Binding a strand and a helix on a Clostridium LytTR protein

The surface this binder covers includes an exposed strand, a loop bearing a phenylalanine, and a helix that ends in a partly hydrophobic tail. It belongs to a LytTR family DNA-binding domain-containing protein from Clostridium.

Target sequence: MKIRLDIDSKLKDIFVDIRAPKLDKKVYEIMNLLEKERLEKLTAYRNSKIYLINIEDIYCFYTEARKVCLYTENESFYIKYTLLELEERLKGTSMIRASKGVIINMDKVLNFEQMFNGNLVVNFENGKKEYVSRRYLKNIKDYLNIGGN

Starting minibinder, 89 residues: MILRETPEVEVAAFESRGRVYVLSYEEVEHEGRRFAKPVLRPSDSPRARQEALLERTRADPELRELFARFHANFGGPFPPAENFRLVRQ

Here is the predicted structure of the unmutated complex.
Amino acid sequence: MKIRLDIDSKLKDIFVDIRAPKLDKKVYEIMNLLEKERLEKLTAYRNSKIYLINIEDIYCFYTEARKVCLYTENESFYIKYTLLELEERLKGTSMIRASKGVIINMDKVLNFEQMFNGNLVVNFENGKKEYVSRRYLKNIKDYLNIGGN
Amino acid sequence: MILRETPEVEVAAFESRGRVYVLSYEEVEHEGRRFAKPVLRPSDSPRARQEALLERTRADPELRELFARFHANFGGPFPPAENFRLVRQ
């Protein structure tokens, strides 16, 4: 197997071209490996230390004290991305903008509860809660495909 | 500890993005009146139970209507408990 690296500043992202004489088990193994590598990591900070956090482990991004933060099952970190940058980078994933200050991971949701005021509460598997504002309910509905889509 | 034994009644299910979601209702009291509190969750039930609830939802016009009303009211006021008589059975 030969590997060629071609760096082109005109590309916006990595382009992978697999050229093989046959579609066989080796090709499928490479494709499966590449799908796992689509998991992104984020640089995060806590207690003057730097961490690489797997995006799939993130429950929520939120704003606190003018900083963008995230929490995993047991820990919280701050990051140097805006929520707008995160929303764009994570488009098409389980990460859904739930309010002006919150992005939730739909894969970490224990349940959704409706409140009497019409807002939705997201309960996560780690016991934390977040609120979905009315303006962002469509995002949740669209992700869940509620209504037969 | 899992709280799957809460007093919810599972009434309908749908599948989205490879996951089965369960719509359930819990009777709650607010200001002296009874309401059906909707709860939506990914199912953690065995596959056979998930498939049974999906089939029941497809086959029963009353459950399909209940789900359509949930969709229309998602994020809105709680429905009165009497509107979901089937939830209690």

All structures and binding effects here are computed, not measured. Each candidate adds binder mutations to the current lead, initially the starting design, and they carry forward only if it takes the lead.

Were the binder to carry Leu40→Phe and Phe74→Trp, how would it fare against the current lead?

Prediction: Likely on par. Strand position 40 keeps its backbone hydrogen bond with target Phe112 and reaches Leu144. The larger loop residue Trp74 adds target Phe112, Leu137, Leu144 and Ile146 to its contacts. Binder Phe14 and Ser16 lose contacts, which may offset these gains.

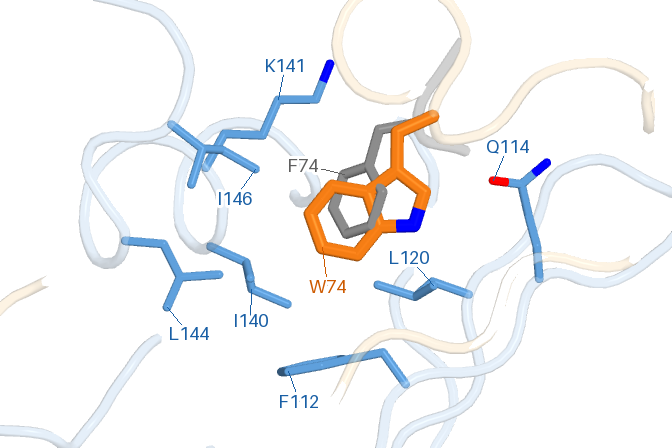
Phe74→Trp, with the old side chain gray, the new one orange, and target residues including Phe112, Leu120 and Leu144 blue. Throughout, dashed lines are the polar contacts of just the one model drawn; only those that persist from model to model count as bonds in the text.

Is there reason to worry about binding with Ser16→Tyr and Phe78→Tyr?

Prediction: Yes, it is expected to worsen greatly. In the lead, Ser16 hydrogen-bonds to the backbone of target Tyr143 and Leu144, while Phe78 lies against target Gln114, Met115 and Phe116. The candidate cannot be placed reliably, so crowding at position 16 is only a possible cause.

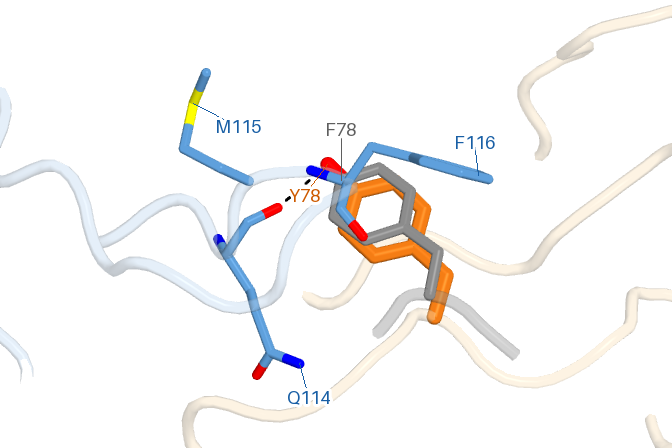
Phe78→Tyr with target Gln114, Met115 and Phe116.

Do Asp44→Arg and Phe67→Leu undermine or build on what the current lead does well?

Prediction: They build on it, and this candidate takes the lead. Loop position 44, previously without a lasting contact, now grazes target Leu110, while helix position 67 gives up a faint contact with target Ile146. Binder Arg19 also loses a hydrogen bond to target Met106. These contacts do not explain the gain.

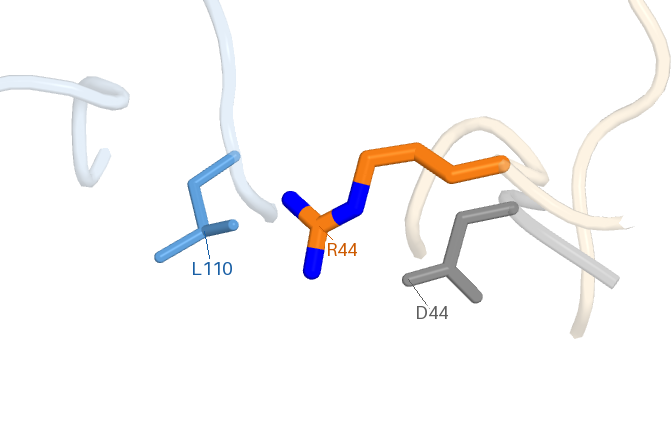
Asp44→Arg with target Leu110.

Do His30→Tyr and Asn73→Ser leave binding better or worse?

Prediction: Neither; it looks about equal. Either ring at strand position 30 rests against target Phe116, and either polar side chain at helix position 73 only brushes target Gln114. A new contact between binder Arg44 and target Glu125 brings no evident benefit.

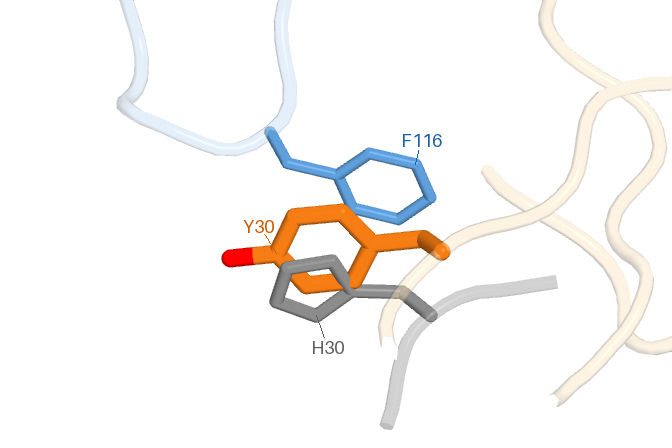
His30→Tyr with target Phe116.

Are Arg19→Leu and Leu40→Val expected to increase affinity?

Prediction: No; a decrease is expected. Uncharged leucine at strand position 19 cannot keep the salt bridge with target Asp107. Val40 retains both backbone pairing and packing with target Phe112, so the lost charge pair is the likelier cause, though neither mutation is tested alone.

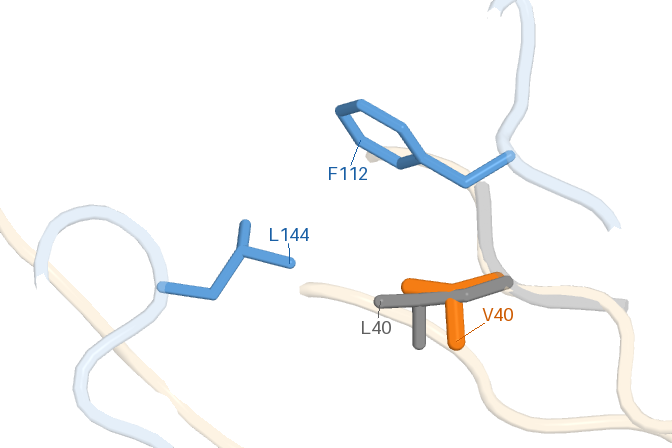
Leu40→Val with target Phe112 and Leu144.

Should a binder with Phe35→Tyr, Leu40→His and Phe70→Tyr be a priority to make?

Prediction: No; modelled binding falls sharply. Tyr35 still meets target Phe116, His40 keeps target Phe112 and adds Leu144, and Tyr70 loses a light touch on target Ile146. With contacts so similar, the cost may come from placing polar groups against hydrophobic surface.

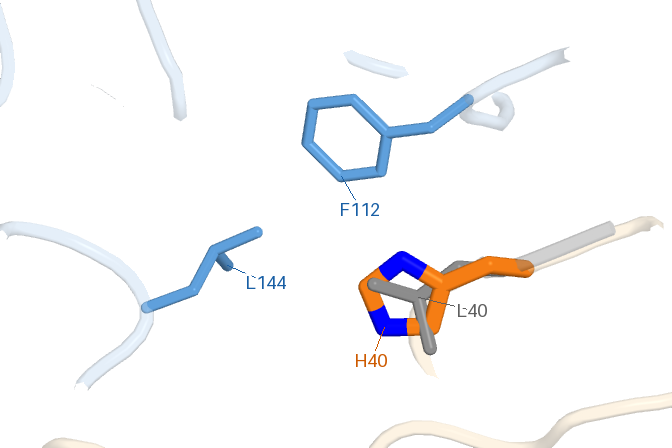
Leu40→His with target Phe112 and Leu144.

How would a binder carrying Arg17→Val and Val39→Ala compare with the current lead?

Prediction: Likely worse. Loop position 17 still leans on target Tyr143, but valine has no side-chain donor for its backbone. On the binder's third strand, the smaller Ala39 leaves target Asn111 and only skims Phe112. Either loss could matter.

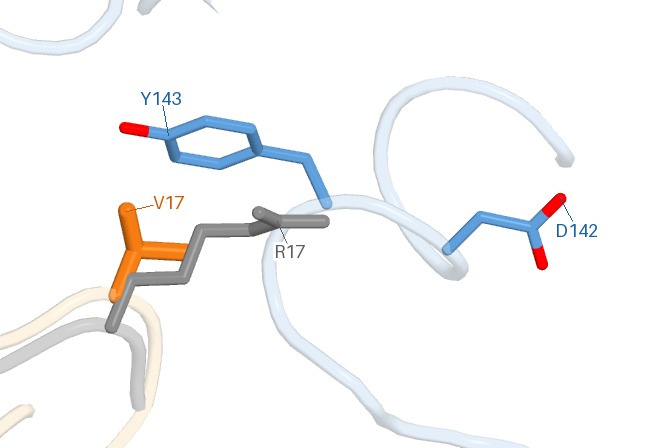
Arg17→Val with target Asp142 and Tyr143.

Is there reason to worry about binding with Phe70→Leu, Asn73→Asp and Phe78→Pro?

Prediction: No, it should improve, and this candidate becomes the lead. Leu70 settles against target Ile146, which phenylalanine only grazed, and binder Leu40 and Leu67 join it. Asp73 stays marginal, while Pro78 keeps target Phe116 but gives up Gln114 and Met115. The leucine cluster plausibly outweighs that loss and a new like-charge approach between binder Glu26 and target Glu113, although no single mutation can be credited.

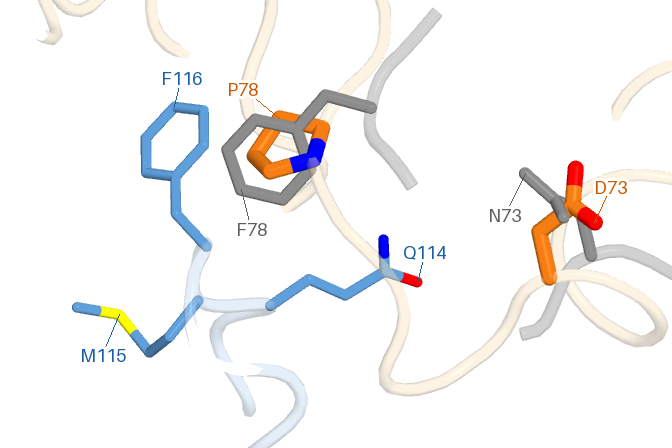
Phe78→Pro and Asn73→Asp with target Gln114, Met115 and Phe116.

Do Phe35→Tyr, His71→Met and Gly76→Ser undermine or build on the current lead?

Prediction: They undermine it. Tyr35 and Ser76 preserve their positions' contacts. Helix residue Met71 adds packing with target Ile140 but loses the backbone hydrogen bond to Lys141. Binder Leu40 and Leu67 also leave target Ile146, and Ser16 loses its bond to target Tyr143, suggesting a looser fit around the target's helix end.

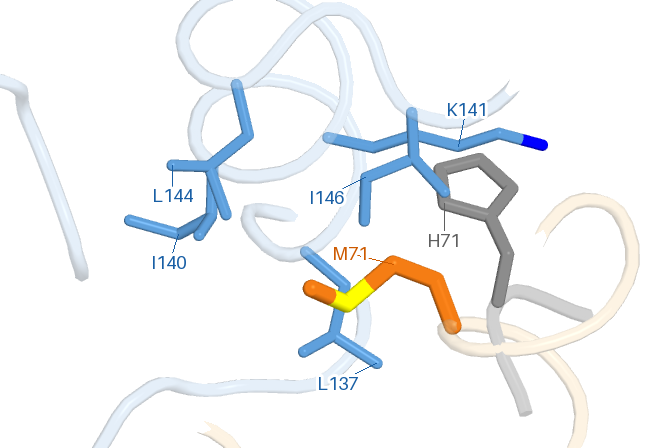
His71→Met, with the old binder laid onto the new pose, near target Ile140, Lys141 and Ile146.

Is binding better or worse with Tyr21→Val and Gly76→His?

Prediction: Far worse. Shortening strand residue 21 removes its packing against target Leu144. Loop position 76 loses its backbone hydrogen bond to target Gln114, perhaps because histidine fits less easily than glycine or serine. Binder Leu67 and His71 lose packing too.

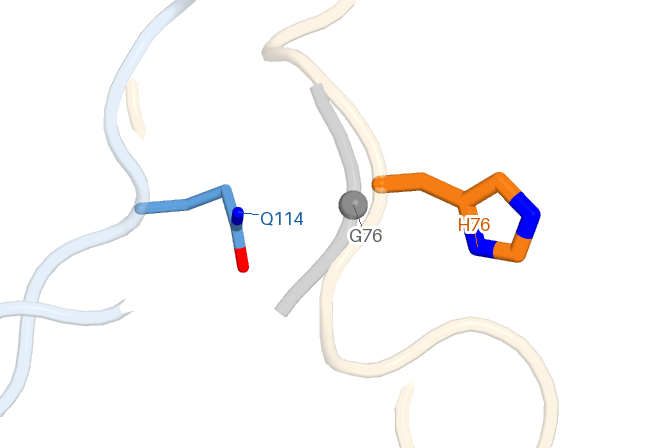
Gly76→His with target Gln114.

Should affinity be expected to rise with Arg17→Val and Pro38→His?

Prediction: No; a large decrease is expected. Val17 again lacks the hydrogen bond to target Tyr143. Strand position 38 trades proline's packing against target Gln114 for a backbone hydrogen bond, which apparently does not make up for the losses.

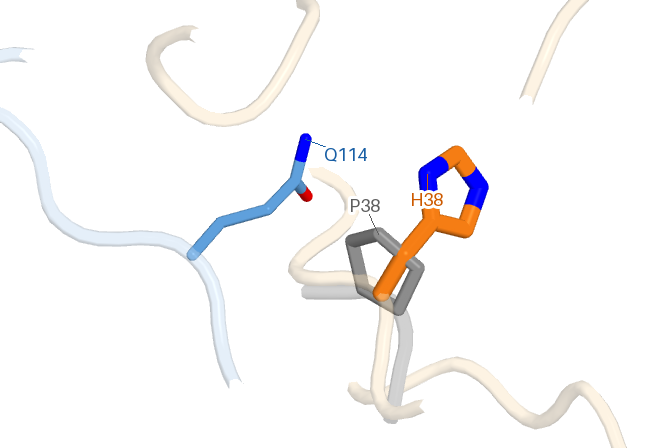
Pro38→His with target Gln114.

Does a candidate with His30→Asp and Ala72→Pro deserve priority?

Prediction: No; computed binding drops steeply. No dependable bound arrangement emerges, so explanations are tentative. Aspartate puts a charge where histidine lay against target Phe116, and proline may distort the binder helix where alanine lightly met target Lys141.

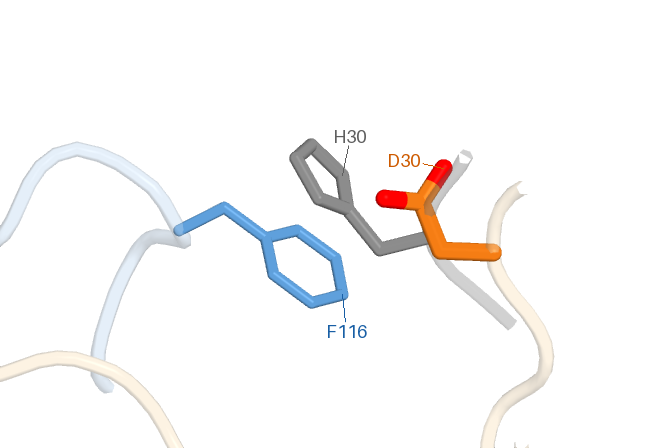
His30→Asp with target Phe116.

Were the binder to carry His30→Met and Pro78→Val, how would it fare?

Prediction: Likely level with the current lead. Both positions keep their contact with target Phe116, and Val78 also reaches target Gln114. Nonpolar side chains seem able to cover this patch without being aromatic.

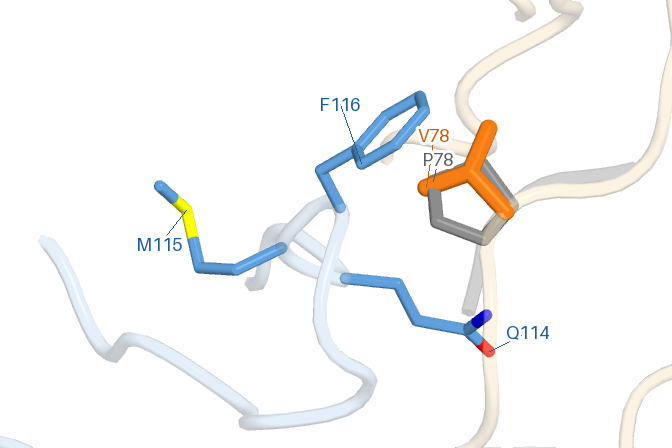
Pro78→Val with target Gln114, Met115 and Phe116.

Is there reason to worry about binding with Phe14→Tyr and Asp73→Gln?

Prediction: No, it appears unchanged. On the first strand, Tyr14 keeps target Ile146 and Gly147, adds Leu144 and Asn145, and hydrogen-bonds to the Leu144 backbone. Binder Ser16 meanwhile loses its bond to target Tyr143 and its packing with Leu144, possibly cancelling the gain. Position 73 remains peripheral.

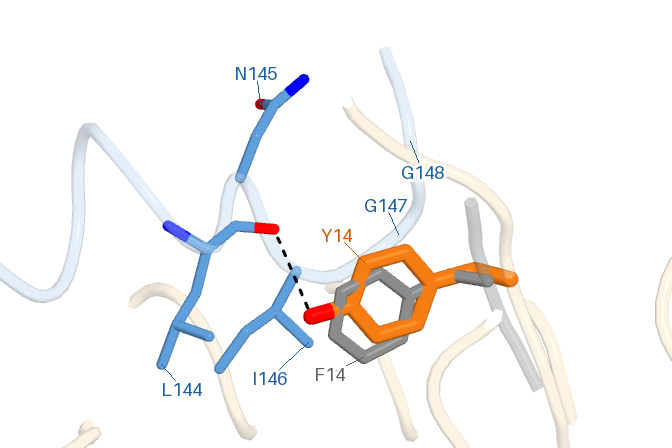
Phe14→Tyr with target Leu144, Asn145, Ile146 and Gly147.

Do Val39→Tyr and Asp73→Asn undermine or build on the current lead?

Prediction: They build on it, giving a new lead. Position 39 shifts its packing from target Asn111 to Glu113, and binder Glu26 no longer sits close to that negative charge. The restored Asn73 only brushes target Gln114, as aspartate did. New packing and reduced repulsion may both help, but the mutations' effects are not separated.

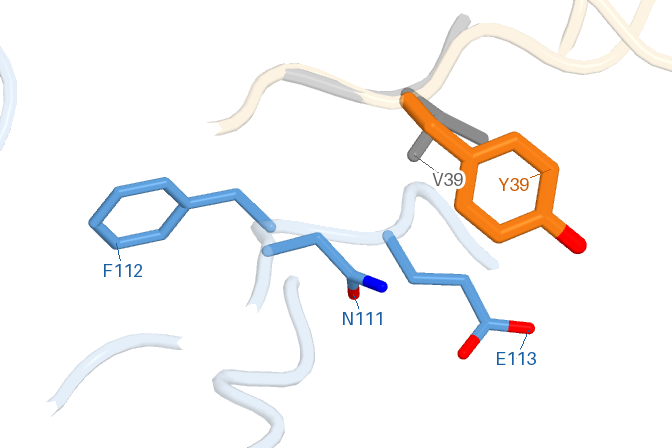
Val39→Tyr with target Asn111, Phe112 and Glu113.

Should His71→Arg with Pro78→Ser be prioritized?

Prediction: No; modelled binding falls a long way. Arg71 keeps target Ile146 but loses both the hydrogen bond and packing with Lys141. Small, polar Ser78 scarcely reaches target Phe116, whereas proline in this lead covers it and Gln114. Binder Leu40 and Leu67 also come away from target Ile146, probably adding to the cost.

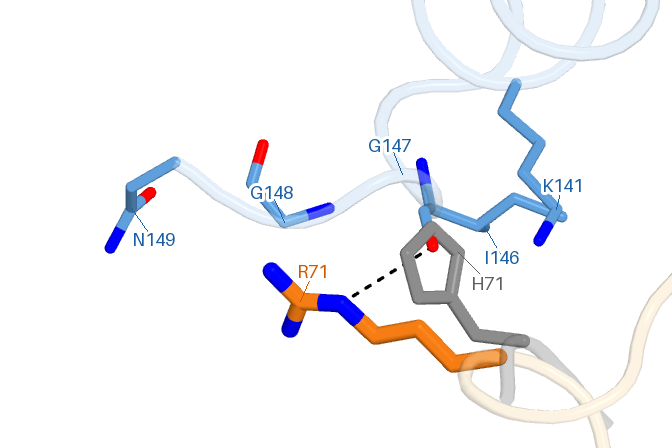
His71→Arg with target Lys141, Ile146 and Gly147.

The best design overall carries Val39→Tyr, Asp44→Arg, Phe67→Leu, Phe70→Leu and Phe78→Pro. Its interface is modelled with confidence, and it is predicted to bind far better than the start.

Final sequence: MILRETPEVEVAAFESRGRVYVLSYEEVEHEGRRFAKPYLRPSRSPRARQEALLERTRADPELRELLARLHANFGGPPPPAENFRLVRQ

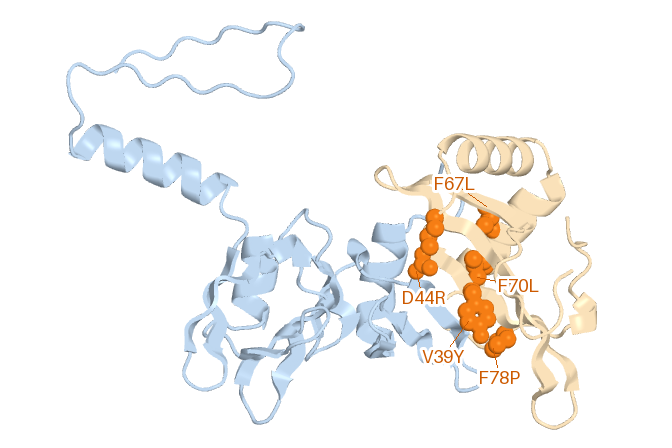
The final complex, with the target pale blue, the binder pale orange, and side chains that differ from the start as orange spheres.

The predictions favor hydrophobic cover for the target's helix end and tail: binder leucines 40, 67 and 70 around target Ile146, with aromatic residues at binder positions 14, 21 and 74 nearby. Along the target strand, they favor backbone pairing between binder Leu40 and target Phe112, with binder Pro38 against target Gln114 and binder Tyr39 against target Glu113. Target Phe116 suits rings or nonpolar side chains at binder positions 28, 30, 35 and 78.

The favored designs also keep their polar links: salt bridges from binder Arg19 and Lys37 to target Asp107 and Glu113, and hydrogen bonds from binder Ser16, His71 and Gly76. Position 73 appears permissive. Because the mutations come in groups, the cautions are less certain, but the predictions discourage shrinking binder positions 17, 19 and 21, adding bulk at 16 or 76, adding polarity at 35, 40, 70 or 78, replacing Pro38 or His71, and placing aspartate at 30 or proline at 72.